A tryptophan sits in a loop of YhcF, a GntR-family DNA-binding transcriptional regulator from Bacteroidota, with glutamates close by on either side. That loop and the helix after it form most of the site for a 79-residue minibinder.

Target: MMHFENSSQAIYLQIVEYVCEQIIRGEWTEGEKIPSVRELGVALEVNPNTVMRSYEVLKNEQIIFDKRGIGNFVDLEGSERALRYLQKEFTSKALPQVFKTLYLLKMDLEDLKKPFDAFKKKYPTE

Starting binder: MTERERLERLLRRARRRIRLREATIAKLRARLARRAEASGGRPTPDDRALQAWIRLYQEHNAKDEALVRELERRLRELQ

This is the structural model for those sequences.
């Protein structure tokens, strides 16, 4: 489950990223029904209106779609679009902070190669 | 990629989805149990929402379990 803590990002955007993560990790697959606004709100302990706003962003990004009277579903190209969304958010928001930290600590990009290679060996991919 | 390798990849992916969903179901059930203790056992609309999520995942896992059985059958046929 997702934990909302000392993040500068608005809660509804954190929920957008949570949904994208479920899709790219494969827990929610293309064409499958996903939890309703209420179901997700209860589980994450978040106001349903905030989840609704998150689902509107996801629909606008064509990551999910609504079937009238039935629910929300992962778009048939939803995994690719979710990945691109997360890559764009990482590149635009997280990566500049990483670069600033590396610069201030007098570290080089090459210093990240070994730690990242080690991480990939431990992180389950399939 | 060979047909065997393709089927094996699909099988690993389906099994992984089942495991991920089972973990979430377990968390949701644990939460429902704690809520029942606090509320004296009467289900609320929030409890029904969590139960609905569990049923959704059970439905998805039933499809993936059927897929696993079919993929296992096809892999045996390639032997």
């Amino acid at each position: 489950m997702m934990h909302f803590e000392n993040s500068s990002q608005a809660i509804y955007l954190q929920i957008v990223e949570y949904v994208c993560e479920q899709i790219i990790r494969g827990e929610w697959t293309e064409g499958e029904k996903i939890p309703s606004v209420r179901e997700l709100g209860v589980a994450l302990e978040v106001n349903p209106n905030t989840v609704m706003r998150s689902y509107e962003v996801l629909k606008n990004e064509q990551i999910i779609f609504d079937k009238r009277g039935i629910g929300n579903f992962v778009d048939l190209e939803g995994s690719e679009r979710a990945l691109r969304y997360l890559q764009k958010e990482f590149t635009s928001k997280a990566l500049p902070q990483v670069f600033k930290t590396l610069y201030l600590l007098k570290m080089d990009l090459e210093d990240l190669k070994k730690p990242f290679d080690a991480f990939k060996k431990k992180y389950p991919t399939e | 990629m060979t047909e065997r390798e393709r089927l094996e990849r699909l099988l690993r992916r389906a099994r992984r989805r089942i495991r991920l969903r089972e973990a979430t179901i377990a968390k949701l059930r644990a939460r429902l149990a704690r809520r029942a203790e606090a509320s004296g056992g009467r289900p609320t609309p929030d409890d029904r929402a969590l139960q609905a999520w569990i049923r959704l995942y059970q439905e998805h896992n039933a499809k993936d379990e059927a897929l696993v059985r079919e993929l296992e059958r096809r892999l045996r046929e390639l032997q």

Every structure and outcome here is computed, and none has been measured.

The binder's first helix presents mostly arginines to the target, including the loop around W28. Its second helix lies along the target's P35, E39, V42 and A43. Each variant edits the binder and is compared with the best design so far, initially the starting sequence.

What does R16H + R21Y + H60N do?

Result: Predicted affinity decreases, and the variant has no reliable docked structure. Binder R16, R21 and H60 hydrogen-bonded to the target backbone at R25, E27 and K33, respectively, and R21 also formed a salt bridge with target E32. The replacements may lack the reach or charge to do the same.

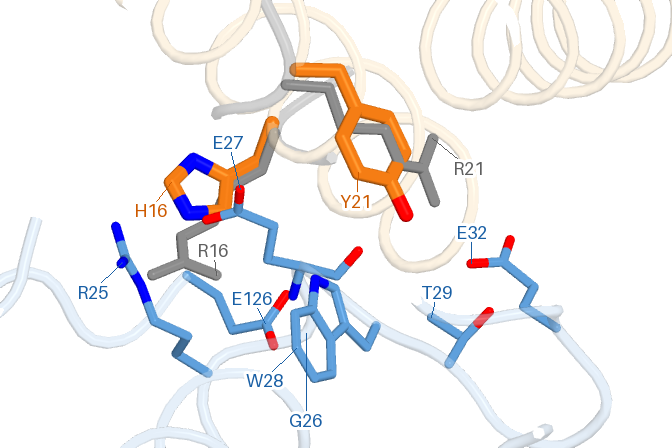
R21Y and R16H on the earlier pose near target R25, E27 and E32, with old side chains gray, new ones orange and target residues blue. In every panel, a dashed line is a polar contact in that particular model; some don't hold up in repeat predictions, and the text doesn't count them.

How does T24G + D46L + L50I fare?

Result: The modelled interaction gets much weaker, with no trustworthy placement on the target. Glycine lacks the hydroxyl that T24 offered target E27, and leucine cannot replace D46's salt bridge to target R38. Isoleucine also reshapes the side chain facing target V42 and A43. Any of these could contribute.

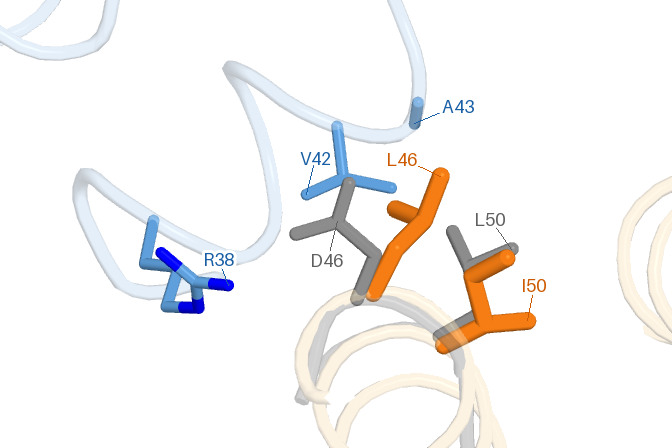
D46L and L50I on the earlier pose, beside target R38, V42 and A43.

What happens with L50F + A52R?

Result: The pair is predicted to be strongly beneficial and becomes the best design so far. F50 covers target V42 and A43, as leucine did. R52 keeps alanine's contact with target E39 and adds a salt bridge to it, despite approaching the like-charged target R38. Binder R31 loses its hydrogen bond to the target's V42 backbone. The larger nonpolar surface or the new charge pair might explain the gain.

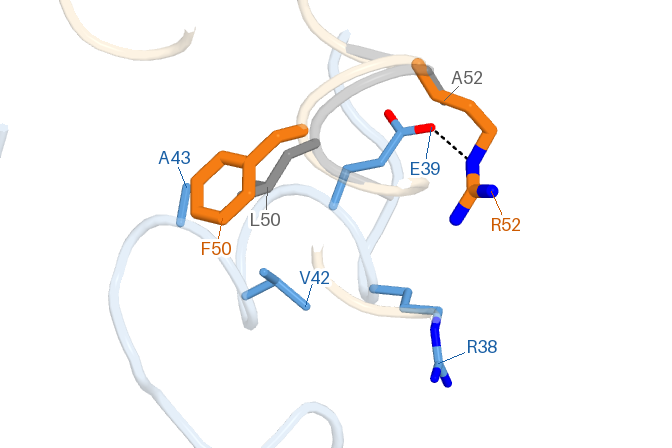
L50F and A52R with target R38, E39, V42 and A43.

Where does R17Y + L20R + T24H lead?

Result: Predicted affinity drops sharply, and no dependable complex emerges. R17 rested against target T29, while L20 and T24 met target E27. An arginine near that glutamate looks attractive on paper, but the new side chains may fit poorly along the loop.

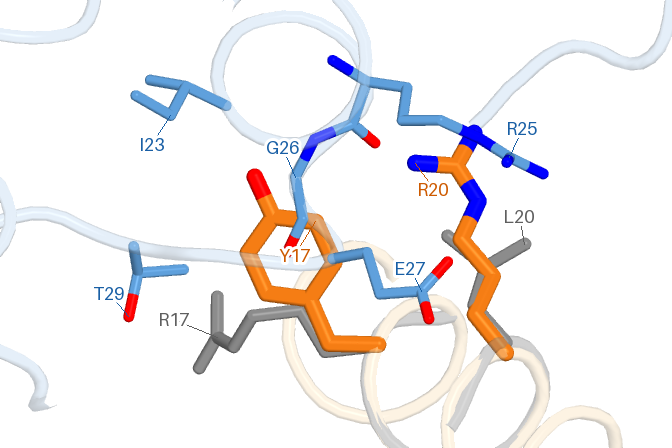
L20R and R17Y on the earlier pose, near target E27 and T29.

What about R17H + R21K?

Result: This is predicted to be highly deleterious, leaving the binder's position uncertain. Lysine keeps the charge of R21 but lacks its broad guanidinium group, which may be needed to engage the target's E27 backbone and E32 together. Histidine also shortens the side chain that met target T29, so the cause is unresolved.

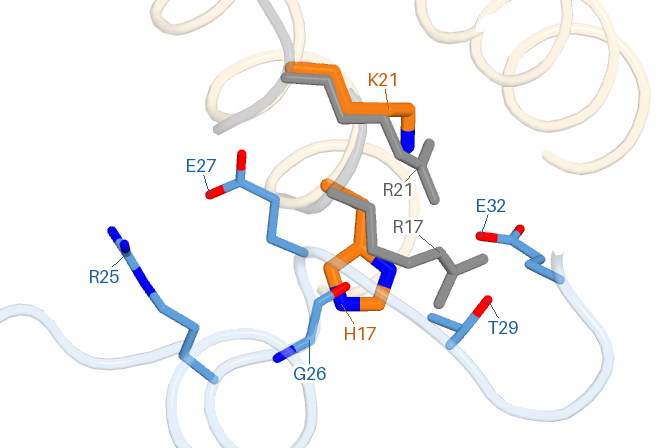
R21K and R17H on the earlier pose, near target E27, T29 and E32.

What follows from R16Q + L56H?

Result: The modelled interaction weakens greatly, and docking is unreliable. R16 had touched target E126 and hydrogen-bonded to the target's R25 backbone. L56 lay against target K33, I34 and P35, a largely nonpolar contact that a polar histidine may suit less well.

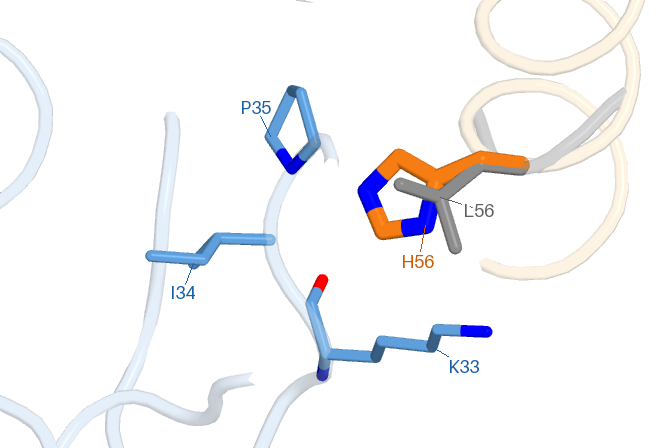
L56H on the earlier pose, facing target K33, I34 and P35.

How does L56V + Y57W turn out?

Result: Predicted affinity falls steeply, without a credible bound arrangement. Valine is shorter than leucine and may not span target K33 to P35. Y57 both nestled against and hydrogen-bonded to target E27 and W28, and tryptophan brings a larger ring without the hydroxyl.

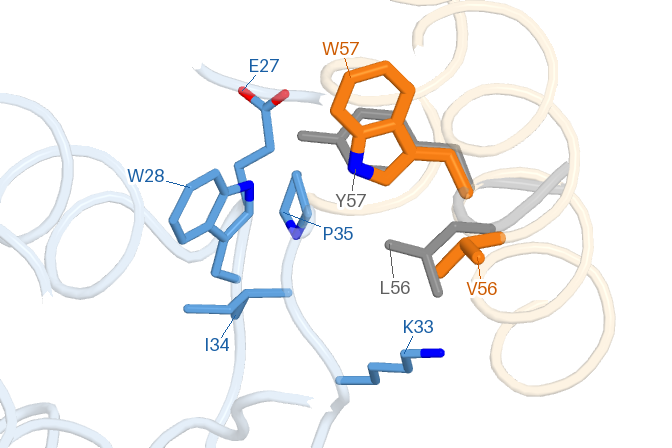
Y57W and L56V on the earlier pose, with target E27, W28 and P35.

What is the effect of R52N + L56M?

Result: Predicted affinity increases, and both edits carry forward. N52 still touches target E39, giving up the salt bridge but also the like-charge encounter with target R38. M56 meets target K33, I34 and P35 just as leucine did, and its flexible chain may fit them more closely. The salt bridge at 52 appears dispensable.

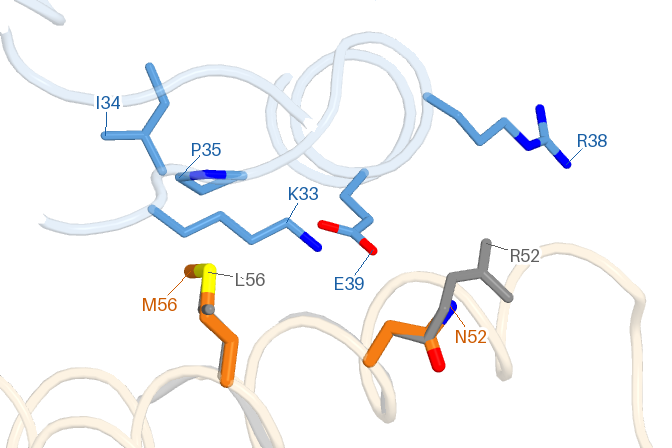
L56M and R52N with target K33, I34, P35, R38 and E39.

What does R13E + R16H change?

Result: The modelled interaction gets weaker. R13 only grazed target E126, and E13 makes no lasting contact. H16 merely brushes target R25, losing arginine's backbone hydrogen bond there and its contact with E126. Removing positive charge near an acidic site may add to the cost.

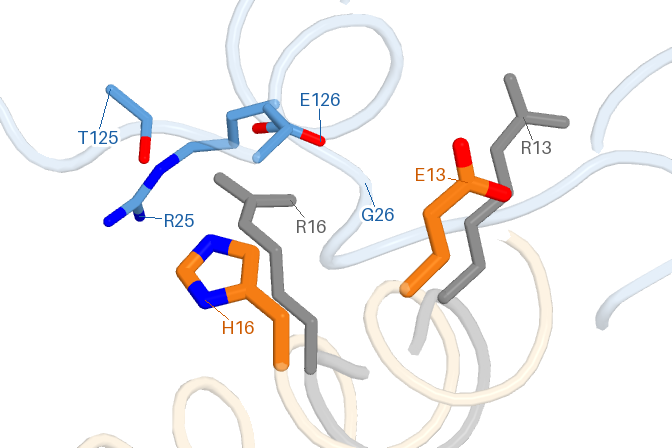
R16H and R13E near target R25 and E126.

How about L28Y + A49K?

Result: The combination is predicted to be strongly deleterious, and no well-defined complex forms. L28 touched target M1, while A49 sat against target E39 and V42. Lysine could in principle pair with E39, but a spot filled by a methyl group may have little room for it. The bulkier tyrosine could also interfere.

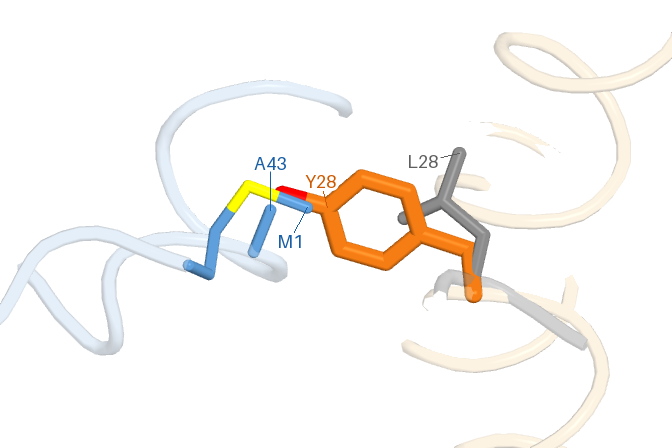
L28Y on the earlier pose, near target M1 and A43.

What comes of L20A + R31D + M56G?

Result: Predicted affinity decreases greatly, with the binder's placement in doubt. R31 had hydrogen-bonded to the target's A43 backbone and paired with target E45, which aspartate would probably repel. The other edits strip away side-chain surface that met target E27 and the K33 to P35 stretch.

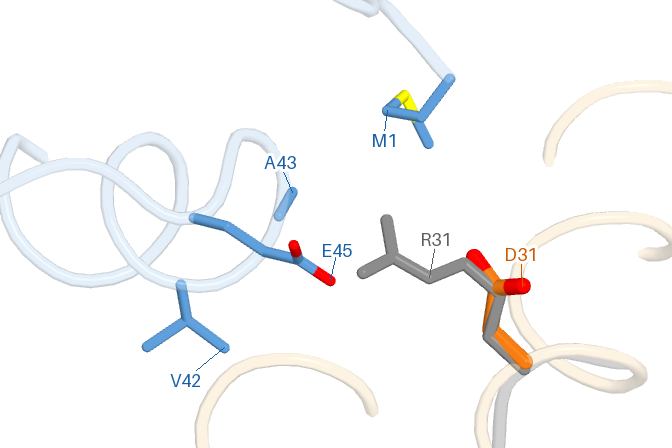
R31D on the earlier pose, near target V42, A43 and E45.

How does F50L + N52A + W53Y compare?

Result: The modelled interaction gets stronger, making this the best design so far. Positions 50 and 52 return to their starting residues and keep their target partners, V42 and A43 for the leucine and E39 for the alanine. Y53 retains tryptophan's contacts with target P35, E39 and A43, though not L40. Binder R31 regains its hydrogen bond to the target's V42 backbone and shifts its side-chain contact from A43 to E45. A smaller ring may let the helices settle better, but the edits cannot be separated.

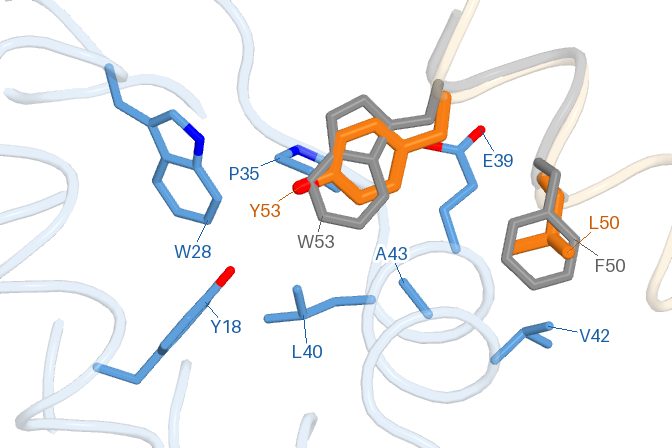
W53Y and F50L among target P35, E39, L40, V42 and A43.

What happens with L20F + M56G?

Result: A large decrease in affinity is predicted. F20 still lies against target E27, but G56 no longer holds target K33, I34 and P35. Binder T24 and Y57 both lose their hydrogen bonds to E27, and new contacts from binder R17 and Y53 apparently do not compensate. Glycine may also destabilize the helix.

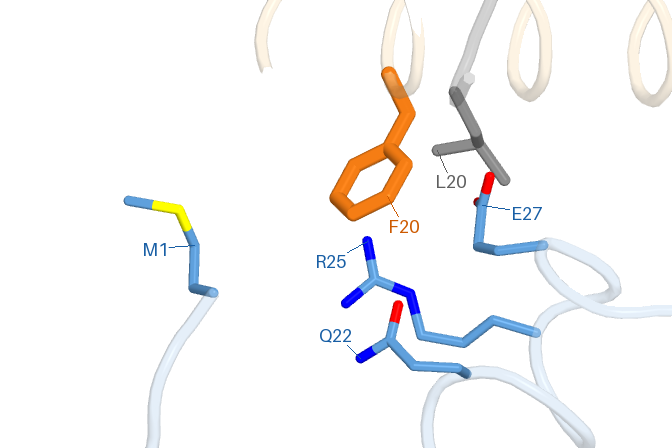
L20F near target R25 and E27.

What does L28A + P45L do?

Result: The modelled interaction becomes far weaker. A28 loses leucine's faint contact with target A43, and L45 skims target R38 much as proline did. Elsewhere, binder L20, L50 and Y53 lose contact with target E27, V42 and E39, respectively. The edited residues' own contacts do not explain so large an effect, which may reflect a shift in the binder's helices.

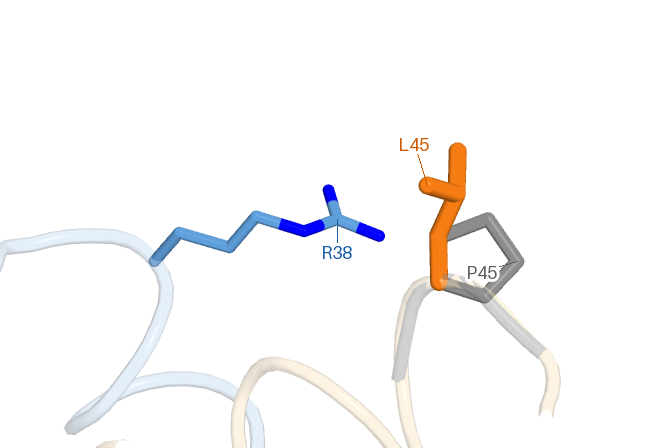
P45L beside target R38.

Where does R21T + L28I lead?

Result: Predicted affinity is much lower, and no convincing complex appears. Threonine is short and uncharged, so it probably cannot link the target's E27 backbone and E32 as R21 did. L28 only brushed target A43, though the earlier L28A variants caution against assuming it is free to change.

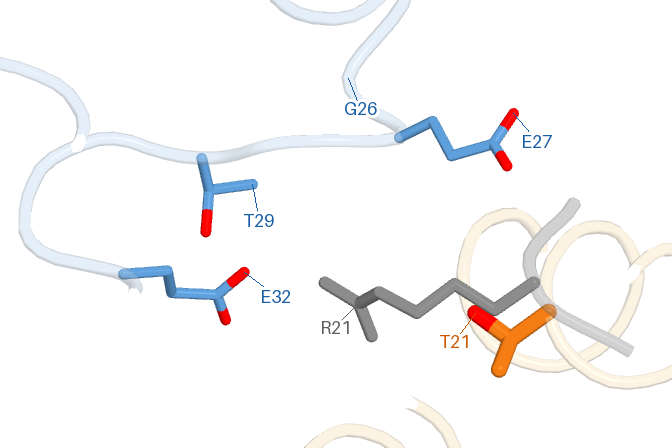
R21T on the earlier pose, near target E27 and E32.

What about R19D + R21Q + Y53F?

Result: These edits are predicted to be highly deleterious, and the docking is uncertain. Aspartate puts a negative charge where R19 paired with target E126, and glutamine cannot keep R21's salt bridge to target E32. Phenylalanine preserves the ring that faced target P35, E39 and A43, so the charge changes seem likelier causes.

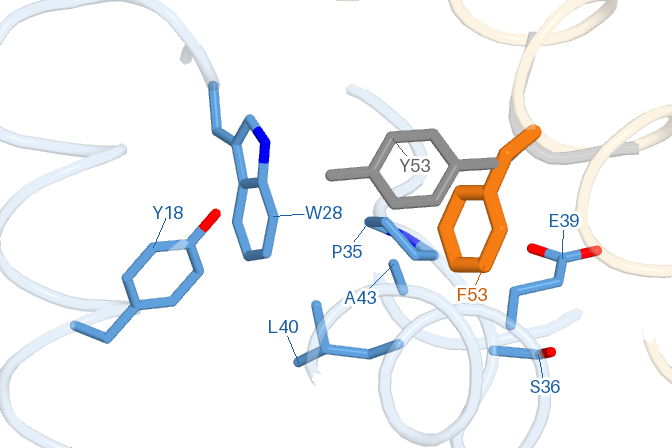
Y53F on the earlier pose, near target P35, E39 and A43.

How does R17L + L28A fare?

Result: The modelled interaction weakens sharply. L17 rests against target G26, which arginine only grazed, while A28 again loses touch with the target. Binder R21 gains contacts with target G26 and E27, and binder K63 with target E32. However, binder R16 and T24 lose their hydrogen bonds to target R25 and E27, suggesting a less favorable seating on the loop.

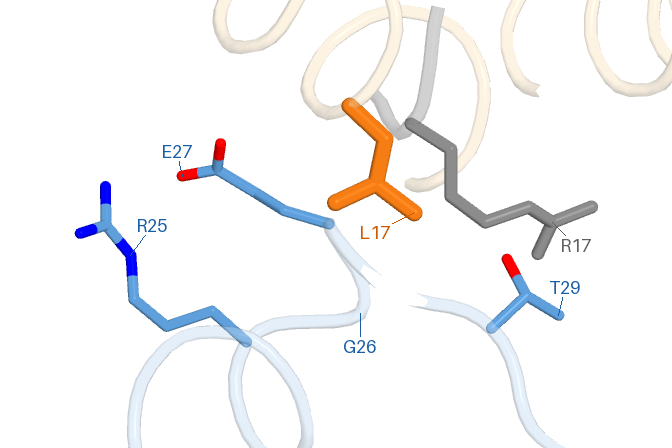
R17L near target G26 and T29.

What is the effect of T24K + R31Y?

Result: Predicted affinity decreases. K24 trades threonine's hydrogen bond to target E27 for a salt bridge, and hydrogen-bonds to target Y18. Y31 touches and hydrogen-bonds to target E45, but lacks arginine's salt bridge and its bonds to the target's V42 and A43 backbone. Binder L20, A49 and M56 also lose contacts. These losses seem to outweigh the new pairings.

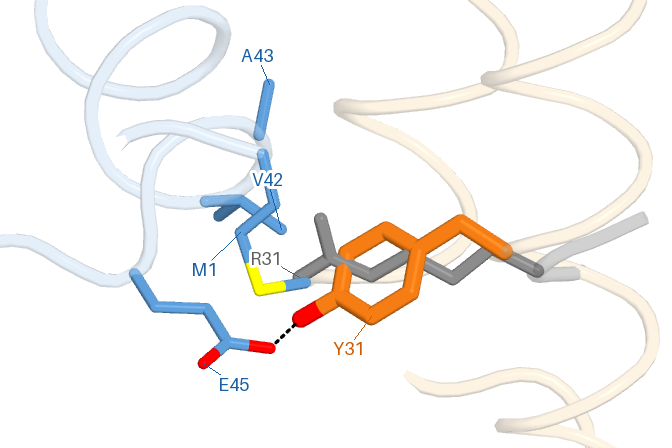
R31Y near target V42, A43 and E45.

What follows from L50F + Y53R + Y57F?

Result: The modelled interaction gets much weaker, with no reliable bound structure. F50 was accommodated earlier, which points toward the other edits. Arginine replaces the ring that covered target P35, E39 and A43, and F57 lacks the hydroxyl for hydrogen bonding to target E27 and W28.

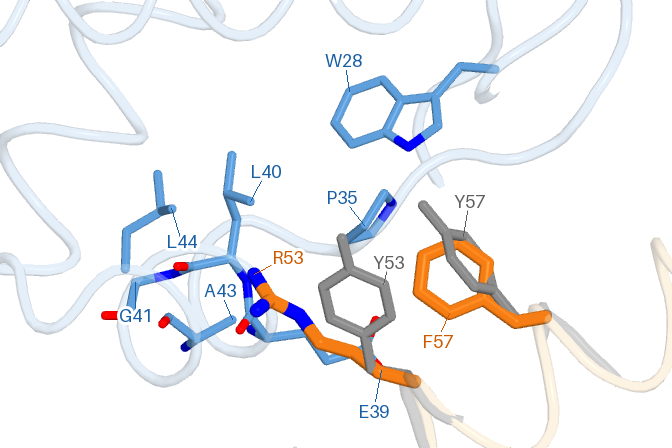
Y53R and Y57F on the earlier pose, near target W28, P35 and E39.

The best design overall is the one produced by F50L + N52A + W53Y. It differs from the start only by W53Y + L56M, yet its predicted affinity is far higher and its interface is confidently modelled.

Final binder: MTERERLERLLRRARRRIRLREATIAKLRARLARRAEASGGRPTPDDRALQAYIRMYQEHNAKDEALVRELERRLRELQ

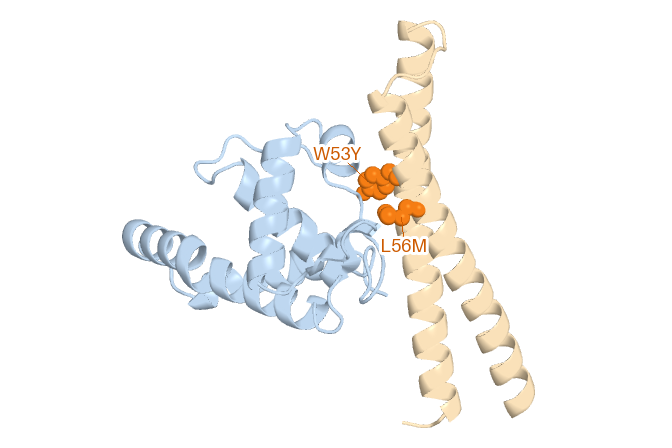
The final complex, with the target pale blue, the binder pale orange and side chains that differ from the start as orange spheres.

For this target, the predictions favor a close-fitting, largely nonpolar second helix. That means an aromatic at binder position 53 over target P35, E39 and A43, methionine or leucine at 56 against target K33 to P35, and tyrosine at 57 hydrogen-bonding to target E27 and W28. Binder A49 stays small, while leucine or phenylalanine at 50 covers target V42 and A43. Position 52 accepts alanine, asparagine or arginine.

Around that patch, the predictions favor keeping the binder's polar anchors. R21 reaches target E27 and E32, R31 meets target E45 and the nearby backbone, and R16 and R19 lie by target E126. Binder T24 hydrogen-bonds to target E27, H60 to the target's K33 backbone, and D46 pairs with target R38.

The changes to avoid are replacing those arginines, particularly with acids, putting glycine, valine or histidine at 56, and altering Y57 or L28. Because every variant combines edits, these are patterns in the predictions, with no single residue's effect established.